Researcher: The target is a PepSY domain-containing protein, with this sequence: MTIALVGALALTAHGAFAQDAAKPAKALTSAEVSSMLTAKGYTKVHDIKFEHGVWTADARSGDGKDVDVRIDPTTGRVYGDQTTSKMSEADIRAALSTKGYSKVHDLKFEDGLWKADAEQSGGQKVDLHVDPEDGHVVSVDND

The starting minibinder is: SDPALRELARILSKHDPAKMSIDDREAAVERALAALIASGRLRNKQFNEYLDKGMEILKRMAQ

Predicted complex (target, then binder):
């Protein structure tokens, strides 16, 4: 389950967390995404939509450029044109293999995220978004 | 009928939308949809369709 897996991972108890970790991690609403982007210095935030398991938004970056961003609905991490990958294609394939995905293909880096087609351990065909810094799966969409 | 819609309505029935702003209603529907996706009762690609349906449910409840 796409958000279920992300939500469940976000809701797993981490005993080392402070009082803020006592608040259950849950998917951000569009209003929370808007507030978070504003707090990070974006302006003119608009057209917030949920597509392919991530939030998308149009905004103006602090340097005055109009940008299109993607937001992980659980962590609030922002991905955009300036996002670069610390992981190579081979690193992403290895990370996905370790997580139980197979038949990874059409792997490409777009809009600050790795995108891939793959099969889950049960054979279900899925489309993936993968974080370029640590290789965690941001979203899973079934065909 | 539509099991996902029935479950959405069940979750939303806990609210009093007559006392909620449109923004608060939208947030409530979005949280409900996230829960349905998390439980496997709704897919990501259905989010926007069911957002509209959830907002209509709350609108009718407020009348």
């Amino acid at each position: 389950m796409t958000i279920a897996l992300v939500g469940a991972l976000a809701l797993t108890a981490h005993g080392a967390f402070a009082q803020d970790a006592a608040k259950p991690a849950k998917a951000l609403t569009s209003a929370e995404v808007s507030s978070m982007l504003t707090a990070k210095g974006y302006t003119k935030v608009h057209d917030i939509k949920f597509e392919h398991g991530v939030w998308t938004a149009d905004a103006r970056s602090g340097d005055g450029k109009d940008v299109d961003v993607r937001i992980d609905p659980t962590t609030g991490r922002v991905y955009g044109d300036q996002t670069t990958s610390k992981m190579s294609e081979a690193d992403i394939r290895a990370a996905l293999s370790t997580k139980g995905y197979s038949k990874v293909h059409d792997l490409k880096f777009e809009d600050g995220l790795w995108k891939a087609d793959a099969e889950q351990s049960g054979g279900q065909k899925v489309d993936l978004h993968v974080d370029p810094e640590d290789g965690h799966v941001v979203s899973v969409d079934n065909d | 009928s539509d099991p996902a819609l029935r479950e959405l309505a069940r979750i939303l029935s806990k609210h009093d939308p007559a006392k909620m702003s449109i923004d608060d209603r939208e947030a409530a529907v979005e949280r409900a949809l996230a829960a349905l996706i998390a439980s496997g009762r709704l897919r990501n690609k259905q989010f926007n369709e069911y957002l509209d349906k959830g907002m209509e449910i709350l609108k009718r409840m407020a009348q």

Modeller: Every structure and binding outcome here is a computational prediction, not an assay result.

Researcher: Would Asn48Thr hurt the binder's grip on the target?

Modeller: Yes, predicted binding weakens sharply. Asn48, in the binder's third helix, hydrogen bonds to the backbone of target Phe50, on a strand. Threonine is shorter and may not reach, though the variant has no reliable pose to check. The starting design remains the template, our best so far.

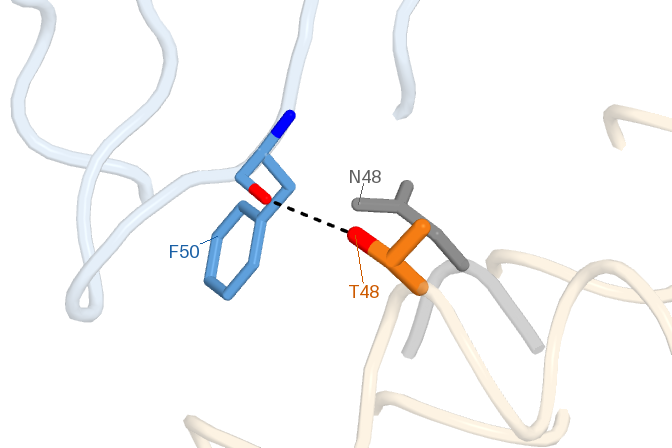
Asn48Thr beside target Phe50, with the old side chain gray, the new one orange and the target's residues blue. Throughout, dashed lines are the polar contacts of just the one model drawn; the text counts only contacts that most of the models share.

Researcher: What happens to affinity when the next step introduces Arg43Gln?

Modeller: Predicted affinity rises, and this becomes the template. In a binder loop, Arg43 grazes target Asp143, whereas glutamine grazes target Asn142. The pose shifts, and binder Arg31 stops packing on target Thr29. These contacts don't explain the gain.

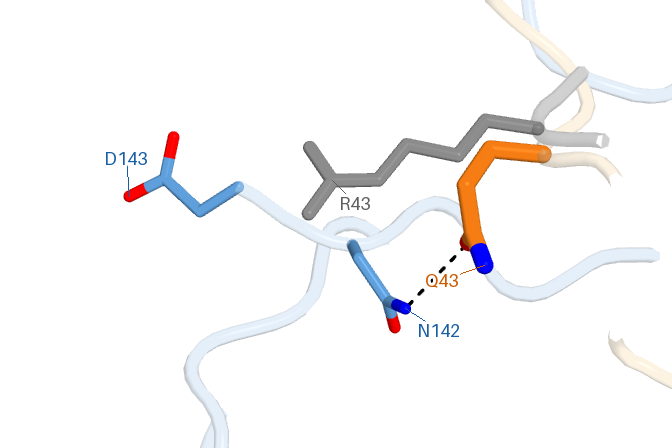
Arg43Gln with target Asn142 and Asp143.

Researcher: Does Asn44Thr give better affinity than the template has?

Modeller: No, far poorer predicted affinity. Asn44, in the third helix, packs on target Phe50 and Gly53 and hydrogen bonds to target Asp141 and the Val140 backbone. In a shifted pose, threonine rests against Phe50 and Asp141 without those bonds, which suggests the amide matters.

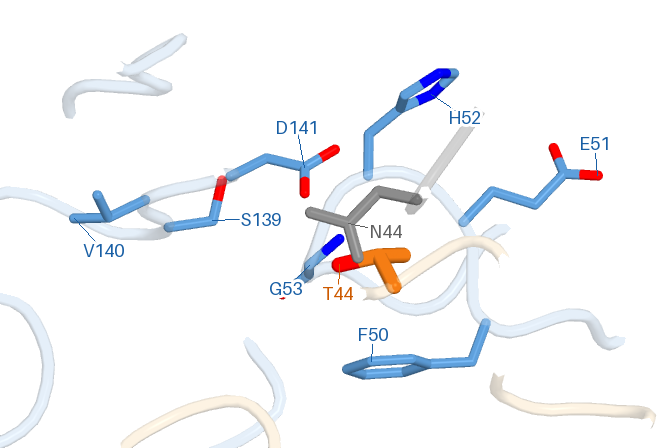
Asn44Thr among target Phe50, Gly53, Val140 and Asp141.

Researcher: Would Asn48Arg loosen the binder's hold?

Modeller: Yes, it is expected to weaken binding greatly, and its placement becomes uncertain. Arginine can donate hydrogen bonds, but it is long and charged. Meeting the target's Phe50 backbone probably takes asparagine's particular reach.

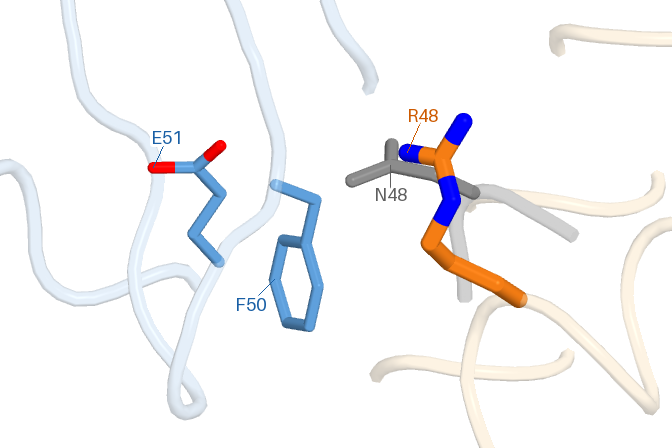
Arg in place of Asn48, near target Phe50 and Glu51.

Researcher: How does affinity respond to Glu30Thr?

Modeller: Computed affinity falls steeply, with no dependable pose. Glu30, in the binder's second helix, packs on target Thr29 and Ser30 and hydrogen bonds to Ser30's side chain and backbone. A carboxylate suits this spot at the start of a target helix, where backbone NH groups are typically exposed. Threonine is probably a poor substitute, being short and neutral.

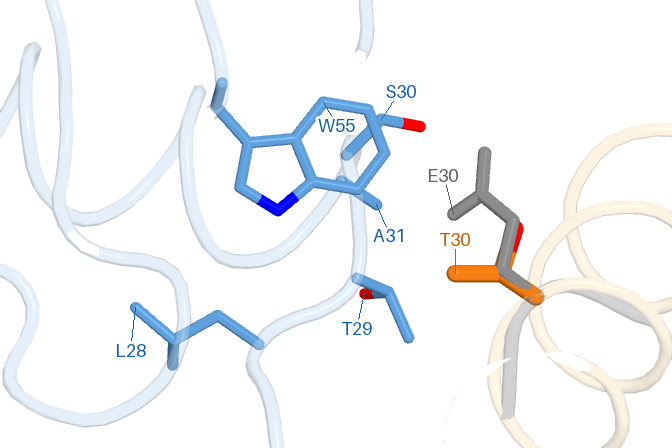
Glu30Thr laid onto the earlier pose, near target Thr29, Ser30, Ala31 and Trp55.

Researcher: Does Glu30Ser improve on the template?

Modeller: No, modelled affinity is much poorer, and the binder finds no clear position. Serine lacks threonine's branch yet fails too, so missing reach or charge is a likelier cause than crowding at target Ser30.

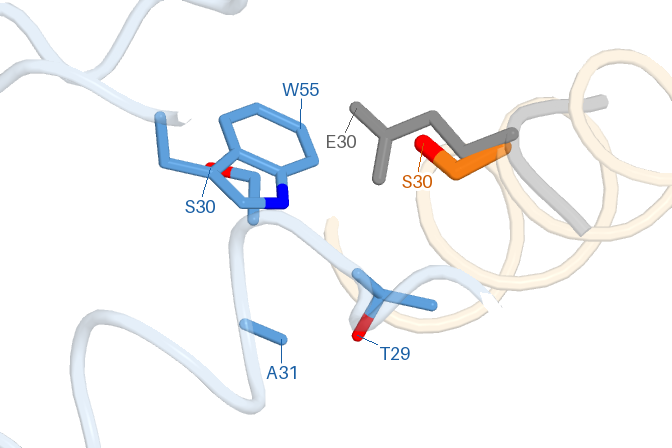
Glu30Ser with target Thr29, Ser30, Ala31 and Trp55.

Researcher: Would Phe47Ile hurt binding?

Modeller: Yes, severely, by prediction. Phe47, in the third helix, packs on the target's aromatic Phe50 and Trp55. With isoleucine, the complex cannot be placed with confidence. Hydrophobicity alone seems insufficient, perhaps because a branched chain cannot cover those rings as a broad, flat side chain does.

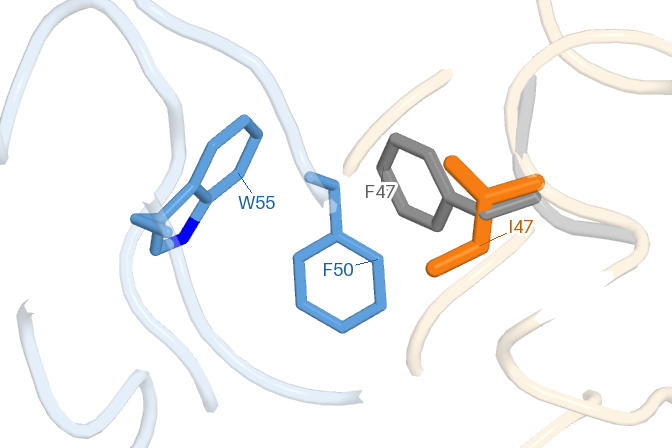
Phe47Ile laid onto the earlier pose, beside target Phe50 and Trp55.

Researcher: What happens to affinity with Glu26Lys?

Modeller: Predicted affinity holds steady, so the template stays. Both side chains only brush target Ser30 from the second helix. The charge reversal probably matters little because the position lies at the rim of the interface.

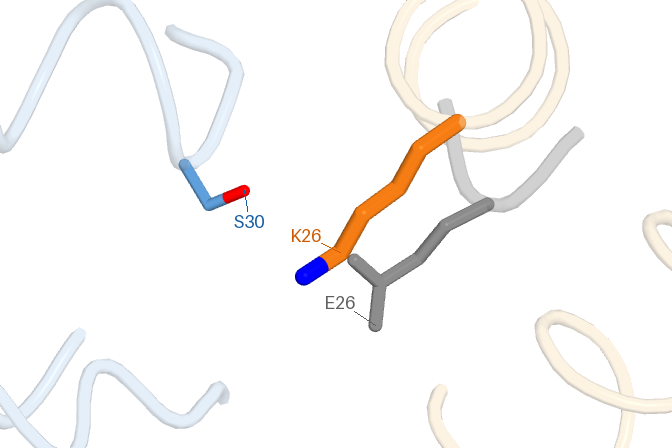
Glu26Lys next to target Ser30.

Researcher: Does Glu30Lys give better affinity than the template?

Modeller: No, far poorer in the prediction, with no trustworthy pose. Lysine has length, but it is positive and cannot accept hydrogen bonds as glutamate does from target Ser30. Reach alone is apparently not enough.

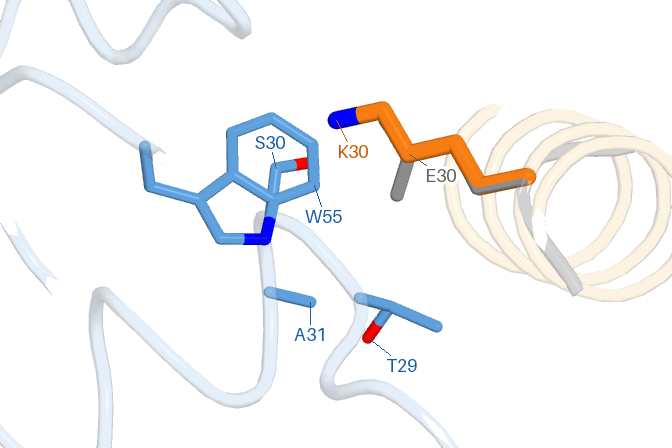
Glu30Lys laid onto the earlier pose, near target Thr29, Ser30, Ala31 and Trp55.

Researcher: Would Glu30Tyr weaken the grip?

Modeller: Yes, modelled binding drops heavily and the arrangement is unresolved. Tyrosine offers a hydroxyl on a bulky ring. Like the other replacements, it lacks the carboxylate that seems to anchor the binder on target Ser30.

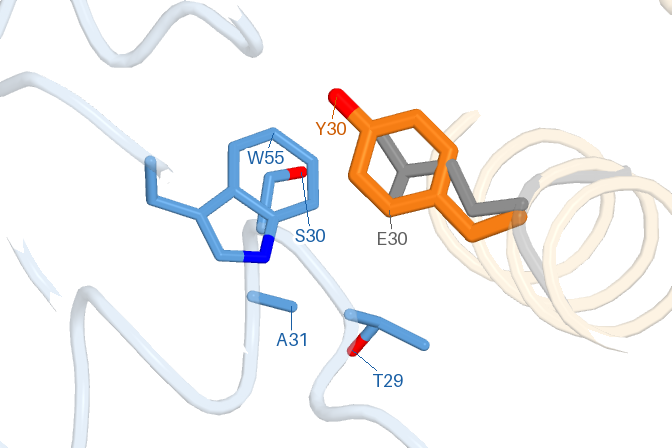
Glu30Tyr laid onto the earlier pose, near target Thr29, Ser30, Ala31 and Trp55.

Researcher: What does Asn48Ser do to affinity?

Modeller: Expected affinity plunges, and no convincing pose emerges. Serine is small and polar, but like threonine it may fall short of the target's Phe50 backbone, which asparagine reaches.

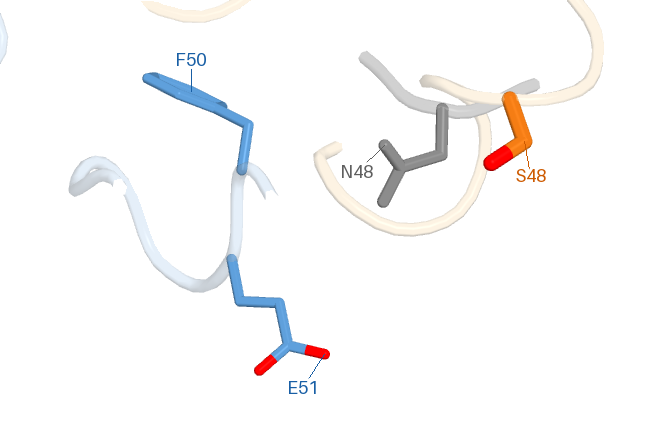
Asn48Ser with target Phe50 and Glu51.

Researcher: Does Ala38Pro beat the template?

Modeller: No, predicted affinity is poorer. Neither residue makes a lasting target contact from this spot in the second helix, although binder Arg31 packs on target Thr29 again. The contacts don't account for the decline. Proline lacks a backbone NH and may disturb the helix.

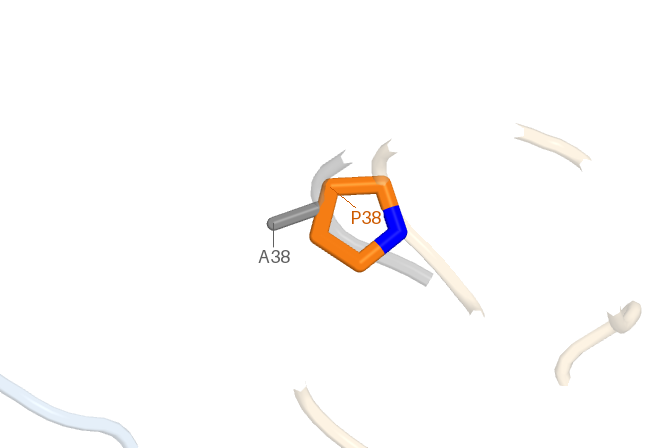
Ala38Pro, with no target residue close enough to be drawn.

Researcher: Would Asn44Val hurt the binder's hold?

Modeller: Yes, computed binding weakens, though less than with threonine. The pose shifts, and valine lies against target Gly15, His52 and Asp141, without asparagine's hydrogen bonds. Binder Ala27 now packs on target Thr29, and binder Lys45 hydrogen bonds to the backbones of target Asn142 and Asp143. These new contacts may partly offset the lost amide.

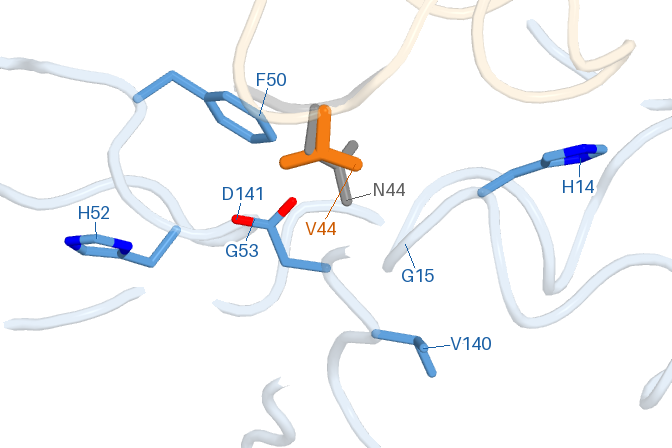
Asn44Val, with the old binder laid onto the new pose, near target Gly15, Phe50, His52 and Asp141.

Researcher: What happens to affinity when Asn44Leu goes in?

Modeller: It falls sharply in the prediction, leaving no reliable pose. Leucine resembles asparagine in shape, but its side chain cannot hydrogen bond to target Val140 or Asp141. That again points to the amide.

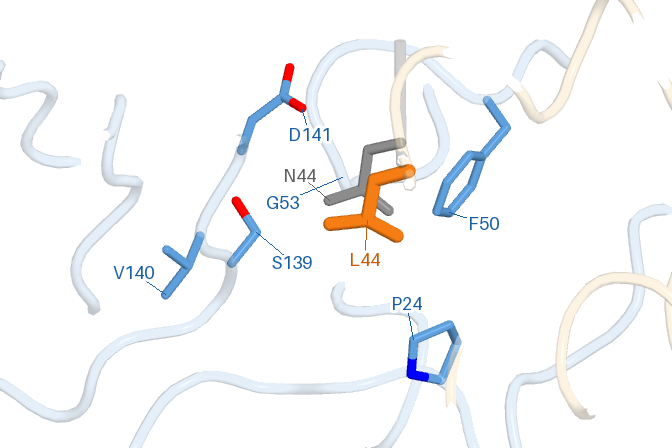
Asn44Leu among target Phe50, Gly53, Val140 and Asp141.

Researcher: Does Arg31Tyr give better affinity than the template?

Modeller: No, modelled affinity is poorer. Arg31, in the second helix, only skims target Thr29 in the template, and tyrosine skims target Pro24 and Thr29. The ring finds no firm packing, but such light contacts leave the loss unexplained.

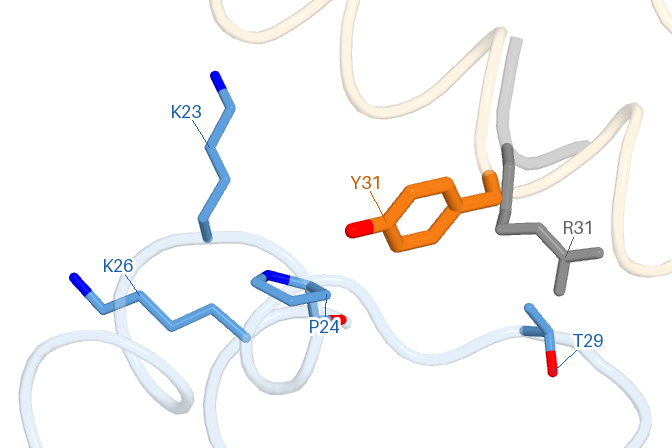
Arg31Tyr near target Lys23, Pro24, Lys26 and Thr29.

Researcher: Would Asn48Leu hurt binding?

Modeller: Yes, a large loss is predicted, and the pose is uncertain. Leucine has roughly asparagine's size but no polar group for the target's Phe50 backbone. Taken with threonine, serine and arginine, this suggests that both length and hydrogen bonding matter.

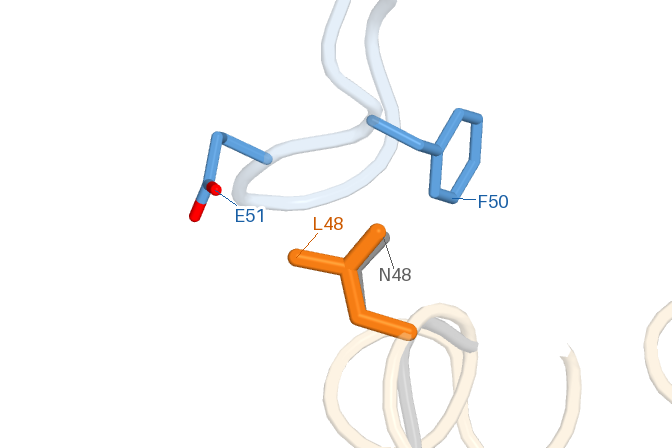
Asn48Leu laid onto the earlier pose, beside target Phe50 and Glu51.

Researcher: What happens to affinity with Ala34Phe?

Modeller: Predicted affinity rises, making this the template. Ala34, in the second helix, hardly reaches target Ala27. Phenylalanine packs on the target's loop residues Pro24 and Ala27 and its strand residues Phe50 and Trp55. Binder Arg31 also settles on target Thr29, and binder Ala38 on target Ala25. The ring likely fills a hydrophobic space that alanine leaves open.

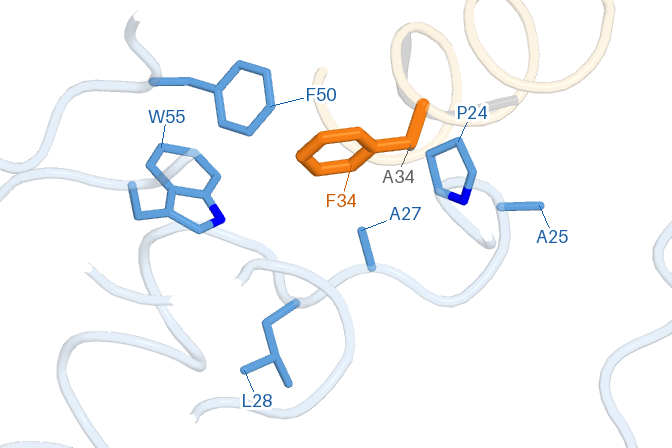
Ala34Phe, with the old binder laid onto the new pose, among target Pro24, Ala27, Phe50 and Trp55.

Researcher: Which design is best overall?

Modeller: The one carrying Arg43Gln/Ala34Phe. It has a confidently modelled interface and is predicted to bind far better than the starting design.

Its sequence is: SDPALRELARILSKHDPAKMSIDDREAAVERALFALIASGRLQNKQFNEYLDKGMEILKRMAQ

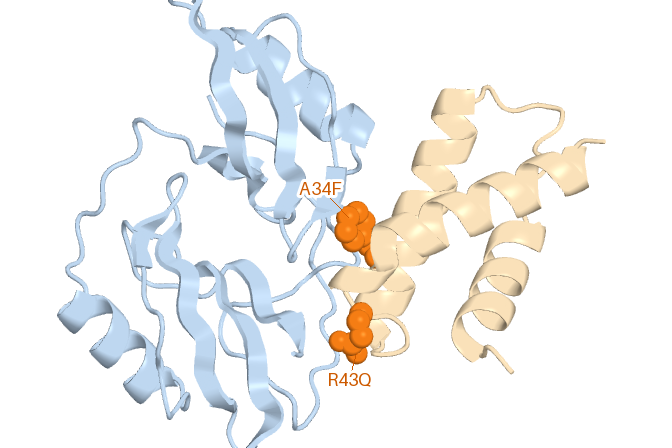
The final complex, with the target pale blue, the binder pale orange and the side chains that differ from the start as orange spheres.

Researcher: What does this target want from a binder?

Modeller: The predictions favor aromatic packing flanked by precise hydrogen bonds. Binder Phe34 and Phe47 both cover target Phe50 and Trp55, with Phe34 also reaching the target's Pro24 loop. On the polar side, they favor binder Glu30 for target Ser30, Asn44 for target Asp141, and Asn48 for the target's Phe50 backbone. Binder Ala27, Arg31, Ile37 and Ala38 add packing along the target loop from Pro24 to Thr29.

Glutamine is preferred to arginine at binder position 43, for unclear reasons, while position 26 accepts glutamate or lysine. The predictions argue against replacing binder Glu30, Asn44 or Asn48, even with the other polar residues tried, and against isoleucine at 47, tyrosine at 31 and proline at 38.